# Substitutions in a helical minibinder against an actinomycete DNA-binding protein

A tryptophan on one of the target's helices is the most distinctive residue of this binding site. The same helix presents asparagines and arginines, while a second offers a nonpolar patch of alanine and leucines. The target is a DNA-binding protein from Actinomycetes, possibly a single domain of it, and the binder is a 92-residue minibinder that meets it with two helices.

Target sequence: MTYRVGAYVVDTREDRVAQVIGHRGAHVQVRAPGGGTEWEVPAAALRLAVGQEREAVRLLANSDRAPAPSGCARCAELEAAWRAACAATGERTVTTGWALNRFRNHWRLDHATR

Starting binder: SRERERLLERYARLKVFLIIAKNEKNQAIDNMKALEKRFKKIRRDEGGSPGFKAKKKQFKKVMRELREMAAGAQAAIEALKRMMREVEAALA

Predicted starting complex, target first:
Amino acid sequence: MTYRVGAYVVDTREDRVAQVIGHRGAHVQVRAPGGGTEWEVPAAALRLAVGQEREAVRLLANSDRAPAPSGCARCAELEAAWRAACAATGERTVTTGWALNRFRNHWRLDHATR
Amino acid sequence: SRERERLLERYARLKVFLIIAKNEKNQAIDNMKALEKRFKKIRRDEGGSPGFKAKKKQFKKVMRELREMAAGAQAAIEALKRMMREVEAALA
């Protein structure tokens, strides 16, 4: 057992980034970065997150922000849909997450990766 | 060279976004599993009561949204992998 609580790791069985939240026998308890699902990983199946994995975890841990505006008509449409979903509920729901995810995916693929 | 540096920086960004997209796919799948478990309990406990039909309709809506998130994340994974292969070819 070599992983501190709070360490960022990769579950190599699924190539999945995670954060250590505890230990249970020979297993390490982990959670998705930024919160959410928890699961257990045999300690032998973990490794430390490095390089781009650490940057990805940092972004996931801070990820409730909308992308910067691009002037693109598709960005405007997706942002409006997301804001409308937020206004309808007043709280974070699966629907608001779905709308934000559509906006982020467009922005990442068509603007941020170019 | 300057072009090589630009390509390496782009590759690093693509890899970050690929890791994020994989995480988003896994989260959507986990949320679908959790929602199914919750709904099975609701059906068992409230299946004959007033209001169950509305809960079932909401379950179907949210499940569809989660499926779309998983599919969108998978499509992003495929696009990002393709872009990374293009950068690798340009660096060769």

All structures and binding outcomes here are computed predictions, and none has been measured. Each step is compared with the parent, the best design up to that point.

## Step 1: E68M and A79L

Together, E68M and A79L in binder helix 2 are predicted to be severely damaging. In the parent, Glu68 hydrogen-bonds to and rests against target Trp98, and Ala79 sits against target Leu109. Neither replacement holds a steady contact, and binder Glu65 also loses target Thr95 and Trp98. Helix 2 appears to be unseated, though either substitution could be responsible. The starting design remains the parent.

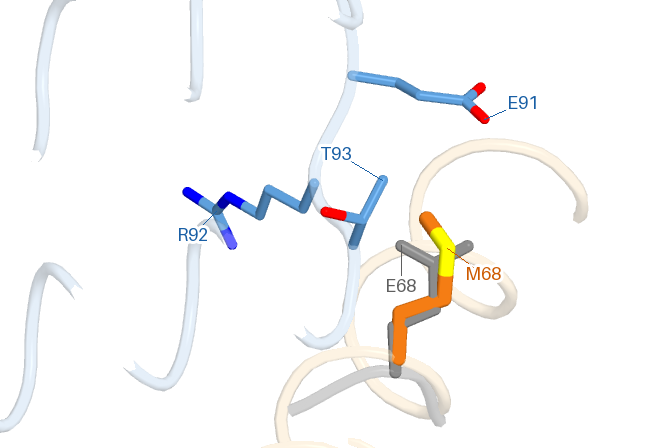
E68M near target Glu91, Arg92 and Thr93, with the old binder laid onto the new pose, the old side chain gray, the new one orange and target residues blue. These views use one predicted model apiece and draw its polar contacts as dashes; some don't hold up in repeat predictions, and the text doesn't count them.

## Step 2: K22D and N23V

With K22D and N23V in helix 1, predicted binding is essentially unchanged. Binder Lys22 forms a salt bridge with target Asp15, which the like-charged Asp22 only grazes. Binder Val23 keeps the asparagine's contact with target Leu60 and trades Val17 for Pro33. The salt bridge may be dispensable, or the valine may offset its loss. Neither substitution is kept.

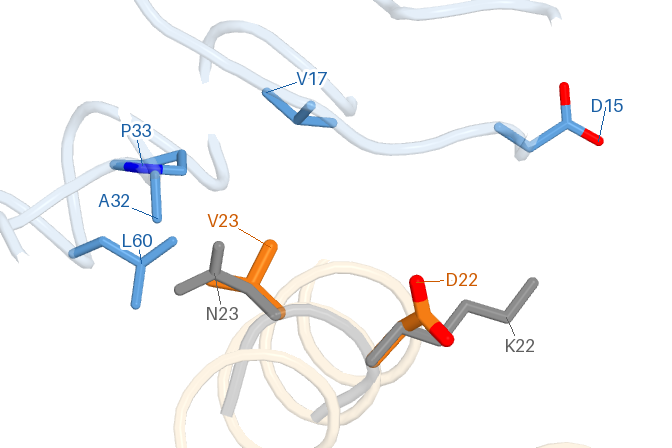
N23V and K22D with target Asp15, Val17, Ala32, Pro33 and Leu60.

## Step 3: A73N

A73N in helix 2 is expected to enhance affinity. The alanine scarcely reaches target Asn105, whereas the asparagine hydrogen-bonds to both Asn101 and Asn105, one helical turn apart. An amide can both donate and accept hydrogen bonds, which probably makes it a good partner for this polar stretch. This variant becomes the parent.

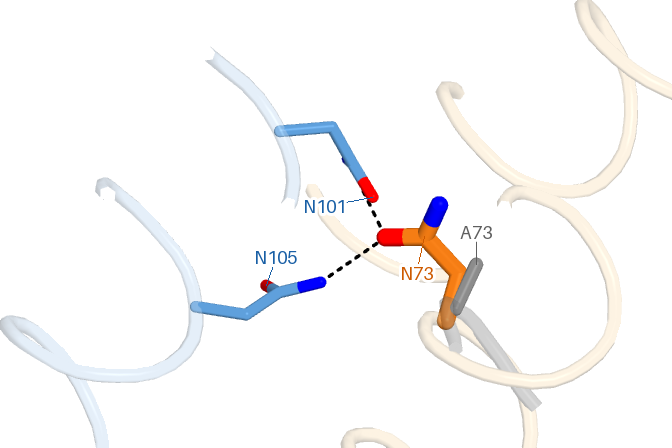
A73N with target Asn101 and Asn105.

## Step 4: I20V and L80Y

Predicted affinity is higher with I20V in helix 1 and L80Y in helix 2. Binder Val20 covers the same target patch as the isoleucine (Ala56, Leu59 and Leu60), and Tyr80 takes over the leucine's contact with target Leu109. Nearby, binder Phe17 now reaches target Leu59, and binder Asn23 reaches target Arg16. A smaller side chain may let helix 1 settle closer, or the aromatic ring may cover Leu109 better, but the effects cannot be separated. Both substitutions are carried forward.

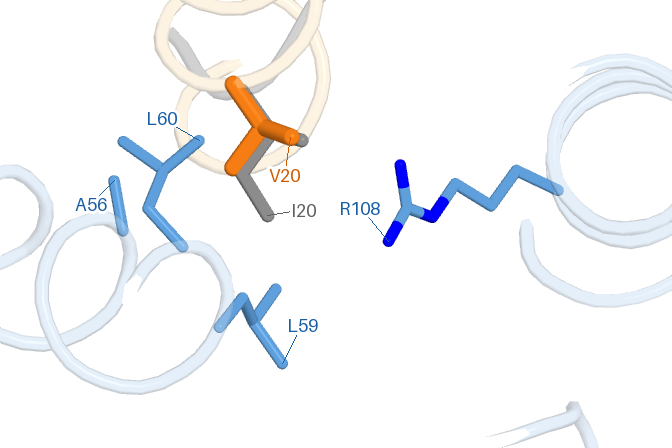
I20V with target Ala56, Leu59, Leu60 and Arg108.

## Step 5: N26I and V62D

The combination of N26I in helix 1 and V62D in helix 2 is predicted to be advantageous. Each position keeps its target partner, Arg16 for position 26 and Val94 for position 62. Binder Glu65 gains a hydrogen bond to the backbone of target Thr95, while binder Ile19 loses target Val17 and binder Glu24 loses its hydrogen bond to target Asn101. These mixed changes do not clearly explain the gain. The pair joins the parent.

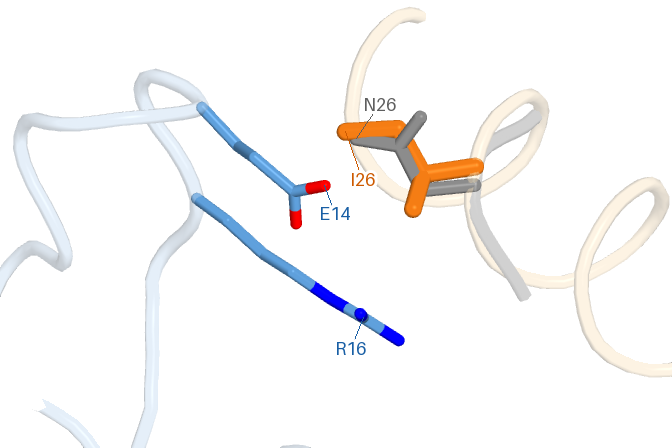
N26I with target Glu14 and Arg16.

## Step 6: A76K

A76K in helix 2 is expected to reduce affinity. The alanine only brushes target Asn105 and Leu109, while the lysine lies against both, and binder Met83 also gains Leu109. Added contact need not help: one plausible cost is partly burying a positive charge beside a target helix that already carries Arg104 and Arg108. The parent keeps Ala76.

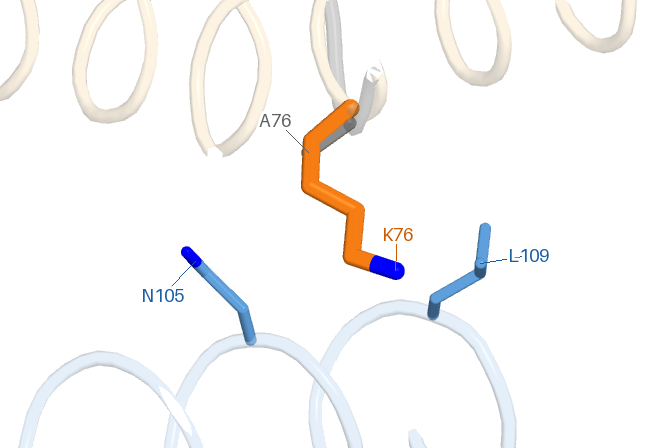
A76K with target Asn105 and Leu109.

## Step 7: A76I

At the same position, A76I is predicted to be tolerated. Isoleucine makes firmer contact with target Asn105 than alanine does, while binder Glu68 exchanges its hydrogen bond to target Trp98 for simple packing. Since a larger neutral residue fits, lysine's penalty more likely reflects its charge or length than bulk alone. The parent stays as it is.

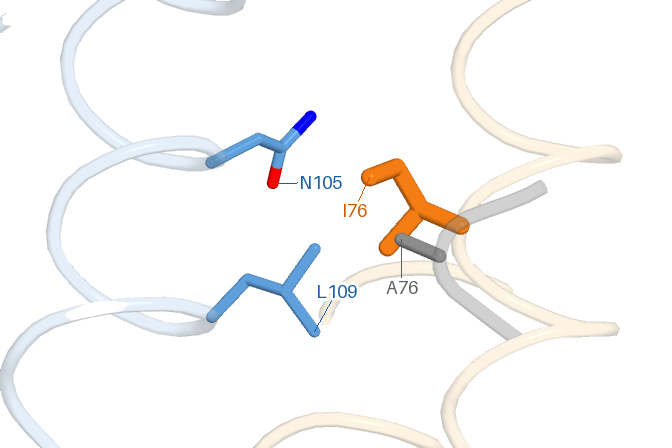
A76I with target Asn105 and Leu109.

## Step 8: F17L and E65Q

F17L in helix 1 and E65Q in helix 2 leave predicted affinity about level. Binder Phe17 spans target Leu59, Arg108, Ala112 and Thr113, of which leucine retains only Arg108. Binder Tyr80 and Met83 now reach Thr113, perhaps compensating. Binder Gln65 still hydrogen-bonds to target Thr95 and lies against it and Trp98, although the bond to the Thr95 backbone is lost, as is the bond from binder Lys61 to Thr95. The pair is not retained.

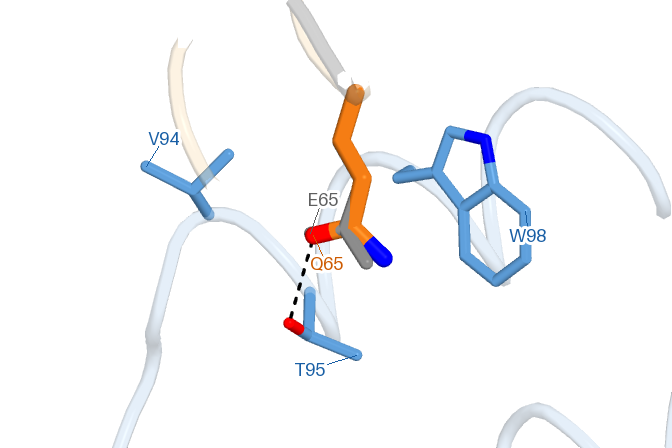
E65Q with target Val94, Thr95 and Trp98.

## Step 9: I19Y and E68V

Predicted binding is reduced by I19Y in helix 1 combined with E68V in helix 2. Binder Tyr19 keeps the isoleucine's contacts with target Gln52, Glu53 and Ala56 and adds a hydrogen bond to Glu53. Binder Val68 touches target Trp98 but cannot hydrogen-bond to it as glutamate does. As in step 1, a nonpolar residue at 68 accompanies a loss, yet step 7 gives up that bond without penalty, and the bulky tyrosine could also be at fault. Both substitutions are dropped.

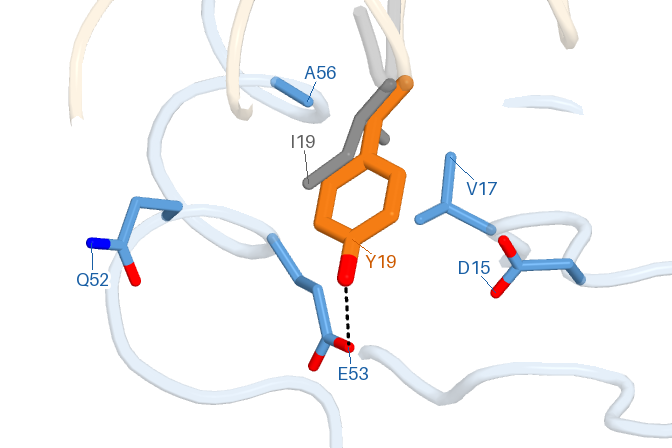
I19Y with target Asp15, Val17, Gln52, Glu53 and Ala56.

## Step 10: R13E and N73S

Pairing R13E in helix 1 with N73S in helix 2 is predicted to be damaging. Binder Arg13 hydrogen-bonds to the backbone of target Ala112 and Arg114, whereas glutamate, unable to donate to backbone carbonyls, makes only glancing contact. Binder Ser73 seems too short to keep the asparagine's bonds to target Asn101 and Asn105. Step 3 suggests that position 73 accounts for some of the loss, but the share of position 13 is unknown. The parent stands.

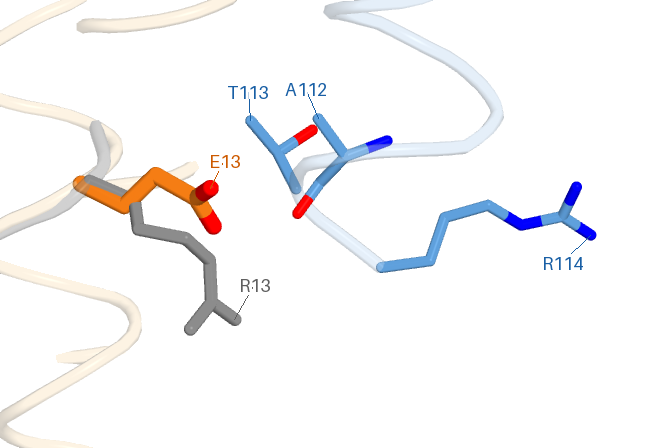
R13E with target Ala112, Thr113 and Arg114.

## Step 11: E36K and E65Q

Predicted affinity hardly moves with E36K in helix 1 and E65Q in helix 2. Position 36 has no lasting target contact with either charge. Binder Gln65 again preserves the side-chain hydrogen bond to target Thr95 and the contact with Trp98. Its backbone bond to Thr95 and the bond from binder Lys61 again disappear, suggesting that both are expendable. Neither substitution is adopted.

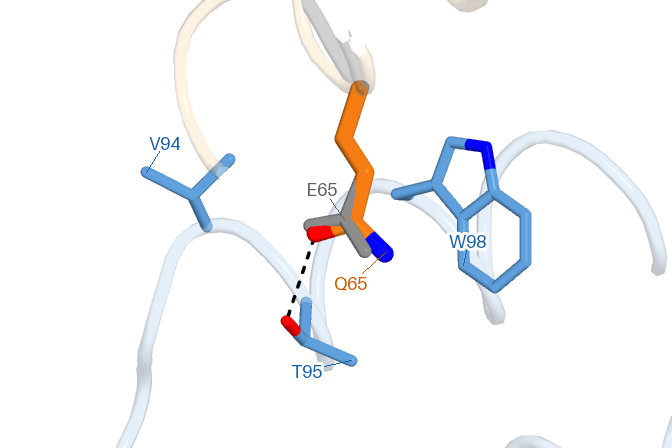
E65Q with target Val94, Thr95 and Trp98.

## Step 12: D62F

D62F in helix 2 leaves predicted binding much the same. Phenylalanine rests on target Val94 as aspartate does, and binder Glu65 loses its bond to the backbone of target Thr95. That such different side chains fare alike suggests a permissive position. Asp62 remains in the parent.

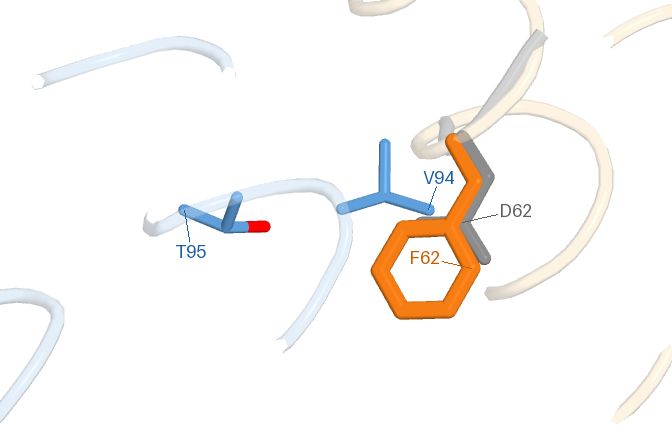
D62F with target Val94 and Thr95.

## Step 13: K37A

K37A in helix 1 is predicted to be tolerated. Neither lysine nor alanine engages the target steadily, so shortening the side chain presumably costs the interface nothing. The parent is retained.

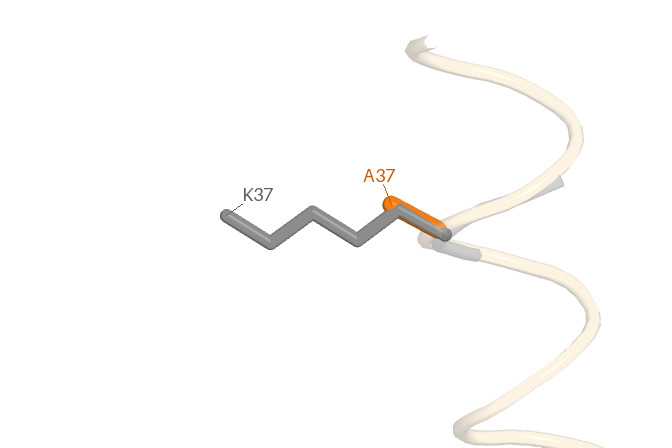
K37A, with no target residue close enough to be drawn.

## Step 14: E65G and A76I

With E65G and A76I in helix 2, predicted affinity is lower. Glycine gives up the glutamate's hydrogen bonds to target Thr95 and only skims Val94 and Trp98. Binder Lys61 and Glu68 also lose their hydrogen bonds, and binder Glu24 its salt bridge to target Arg108. Binder Ile76 meets target Asn105 as in step 7, where it is neutral alone. Glycine is therefore the likely cause, through lost contacts and perhaps a less stable helix. The variant is set aside.

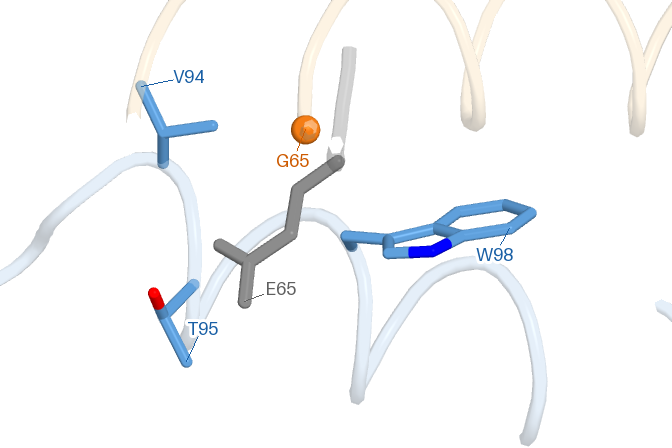
E65G with target Val94, Thr95 and Trp98.

## Step 15: F17Y

F17Y in helix 1 is expected to have little effect on affinity. Tyrosine lies against target Leu59, Arg108, Ala112 and Thr113 just as phenylalanine does, and its hydroxyl finds no hydrogen-bond partner on the target. The shared ring seems to provide the contact. The parent keeps Phe17.

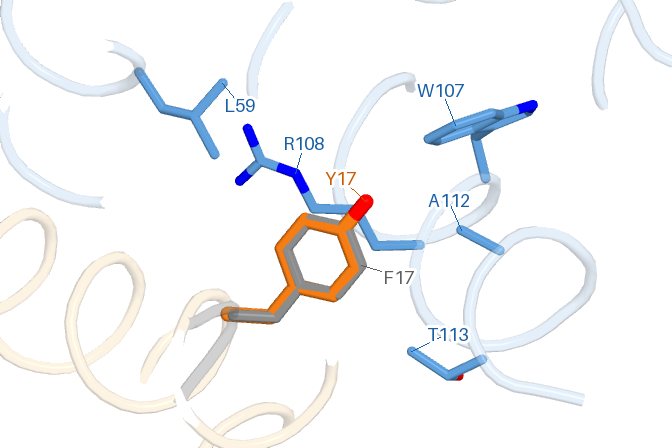
F17Y with target Leu59, Trp107, Arg108, Ala112 and Thr113.

## Step 16: I26K

Predicted binding is about the same after I26K in helix 1. Lysine preserves the isoleucine's contact with target Arg16 and adds hydrogen bonds to the backbone of Glu14 and Asp15. Their benefit may be cancelled by the cost of holding a flexible, positive side chain beside an arginine. Ile26 stays in the parent.

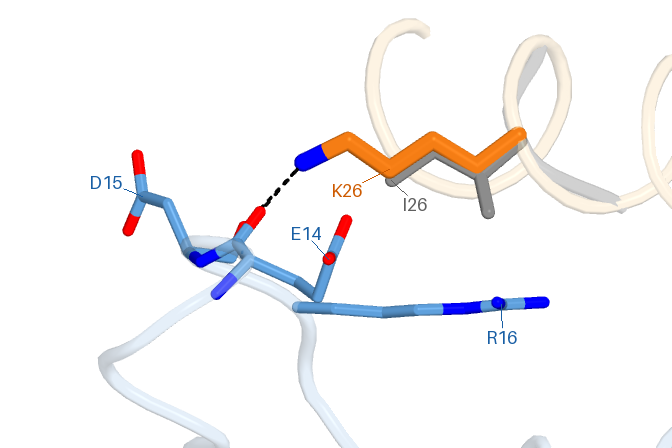
I26K with target Glu14, Asp15 and Arg16.

## Step 17: K15E

The charge reversal K15E in helix 1 is predicted to be tolerated. Both side chains lean on target Gln52 without forming a salt bridge, so charge appears to matter little here. The substitution is not carried forward.

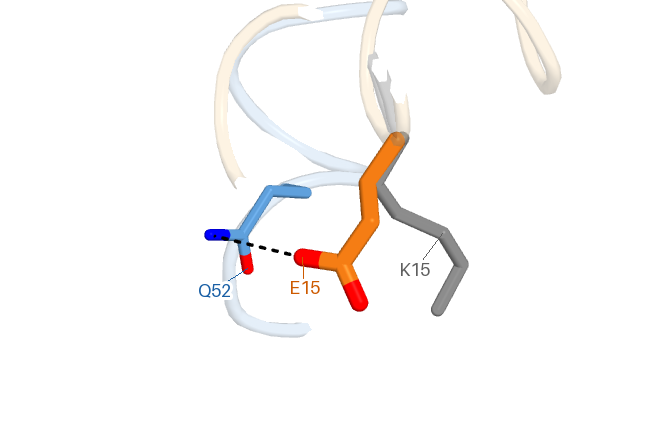
K15E with target Gln52.

## The best design and what the target wants

The best design is the parent established in step 5, carrying I20V, N26I, V62D, A73N and L80Y. Its predicted binding is greatly improved over the start, and its interface is modelled with confidence.

Final binder: SRERERLLERYARLKVFLIVAKNEKIQAIDNMKALEKRFKKIRRDEGGSPGFKAKKKQFKKDMRELREMAAGNQAAIEAYKRMMREVEAALA

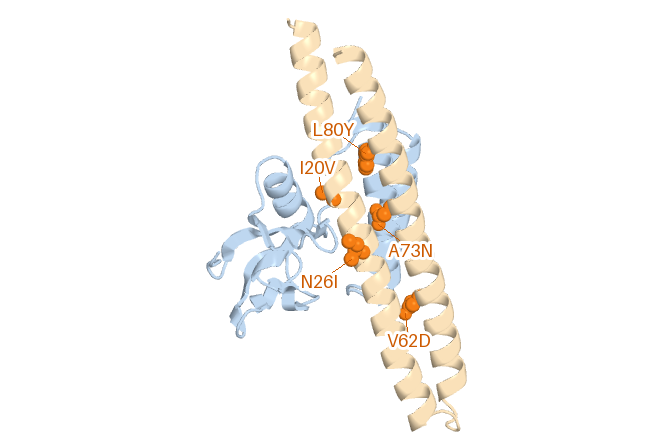
The final complex, with the target pale blue, the binder pale orange and the side chains that differ from the start as orange spheres.

On binder helix 1, the predictions favor a nonpolar face of Val16, Phe17, Ile19 and Val20 over the target helix bearing Ala56, Leu59 and Leu60, with tyrosine serving equally at 17. Charged residues flank this face: binder Arg13 bonds to the target's C-terminal backbone, Glu24 pairs with target Arg104 and Arg108, and Asp30 pairs with target Arg16.

On helix 2, the clearest preference is for asparagine at 73, facing target Asn101 and Asn105. Position 65 suits glutamate or glutamine, either of which can bond to target Thr95 while lying against Trp98. Glutamate at 68, beside that tryptophan, is the safer choice, although it is never replaced alone. Binder Val20 with Tyr80, and Ile26 with Asp62, are supported only as pairs, while positions 15, 26, 36, 37 and 62 accept quite different side chains.

The predictions argue against lysine at 76 and glycine at 65, and against the combinations R13E with N73S, I19Y with E68V and, most strongly, E68M with A79L. Overall, they favor nonpolar side chains over the target's leucine patch and hydrogen-bonding partners along its tryptophan-bearing helix.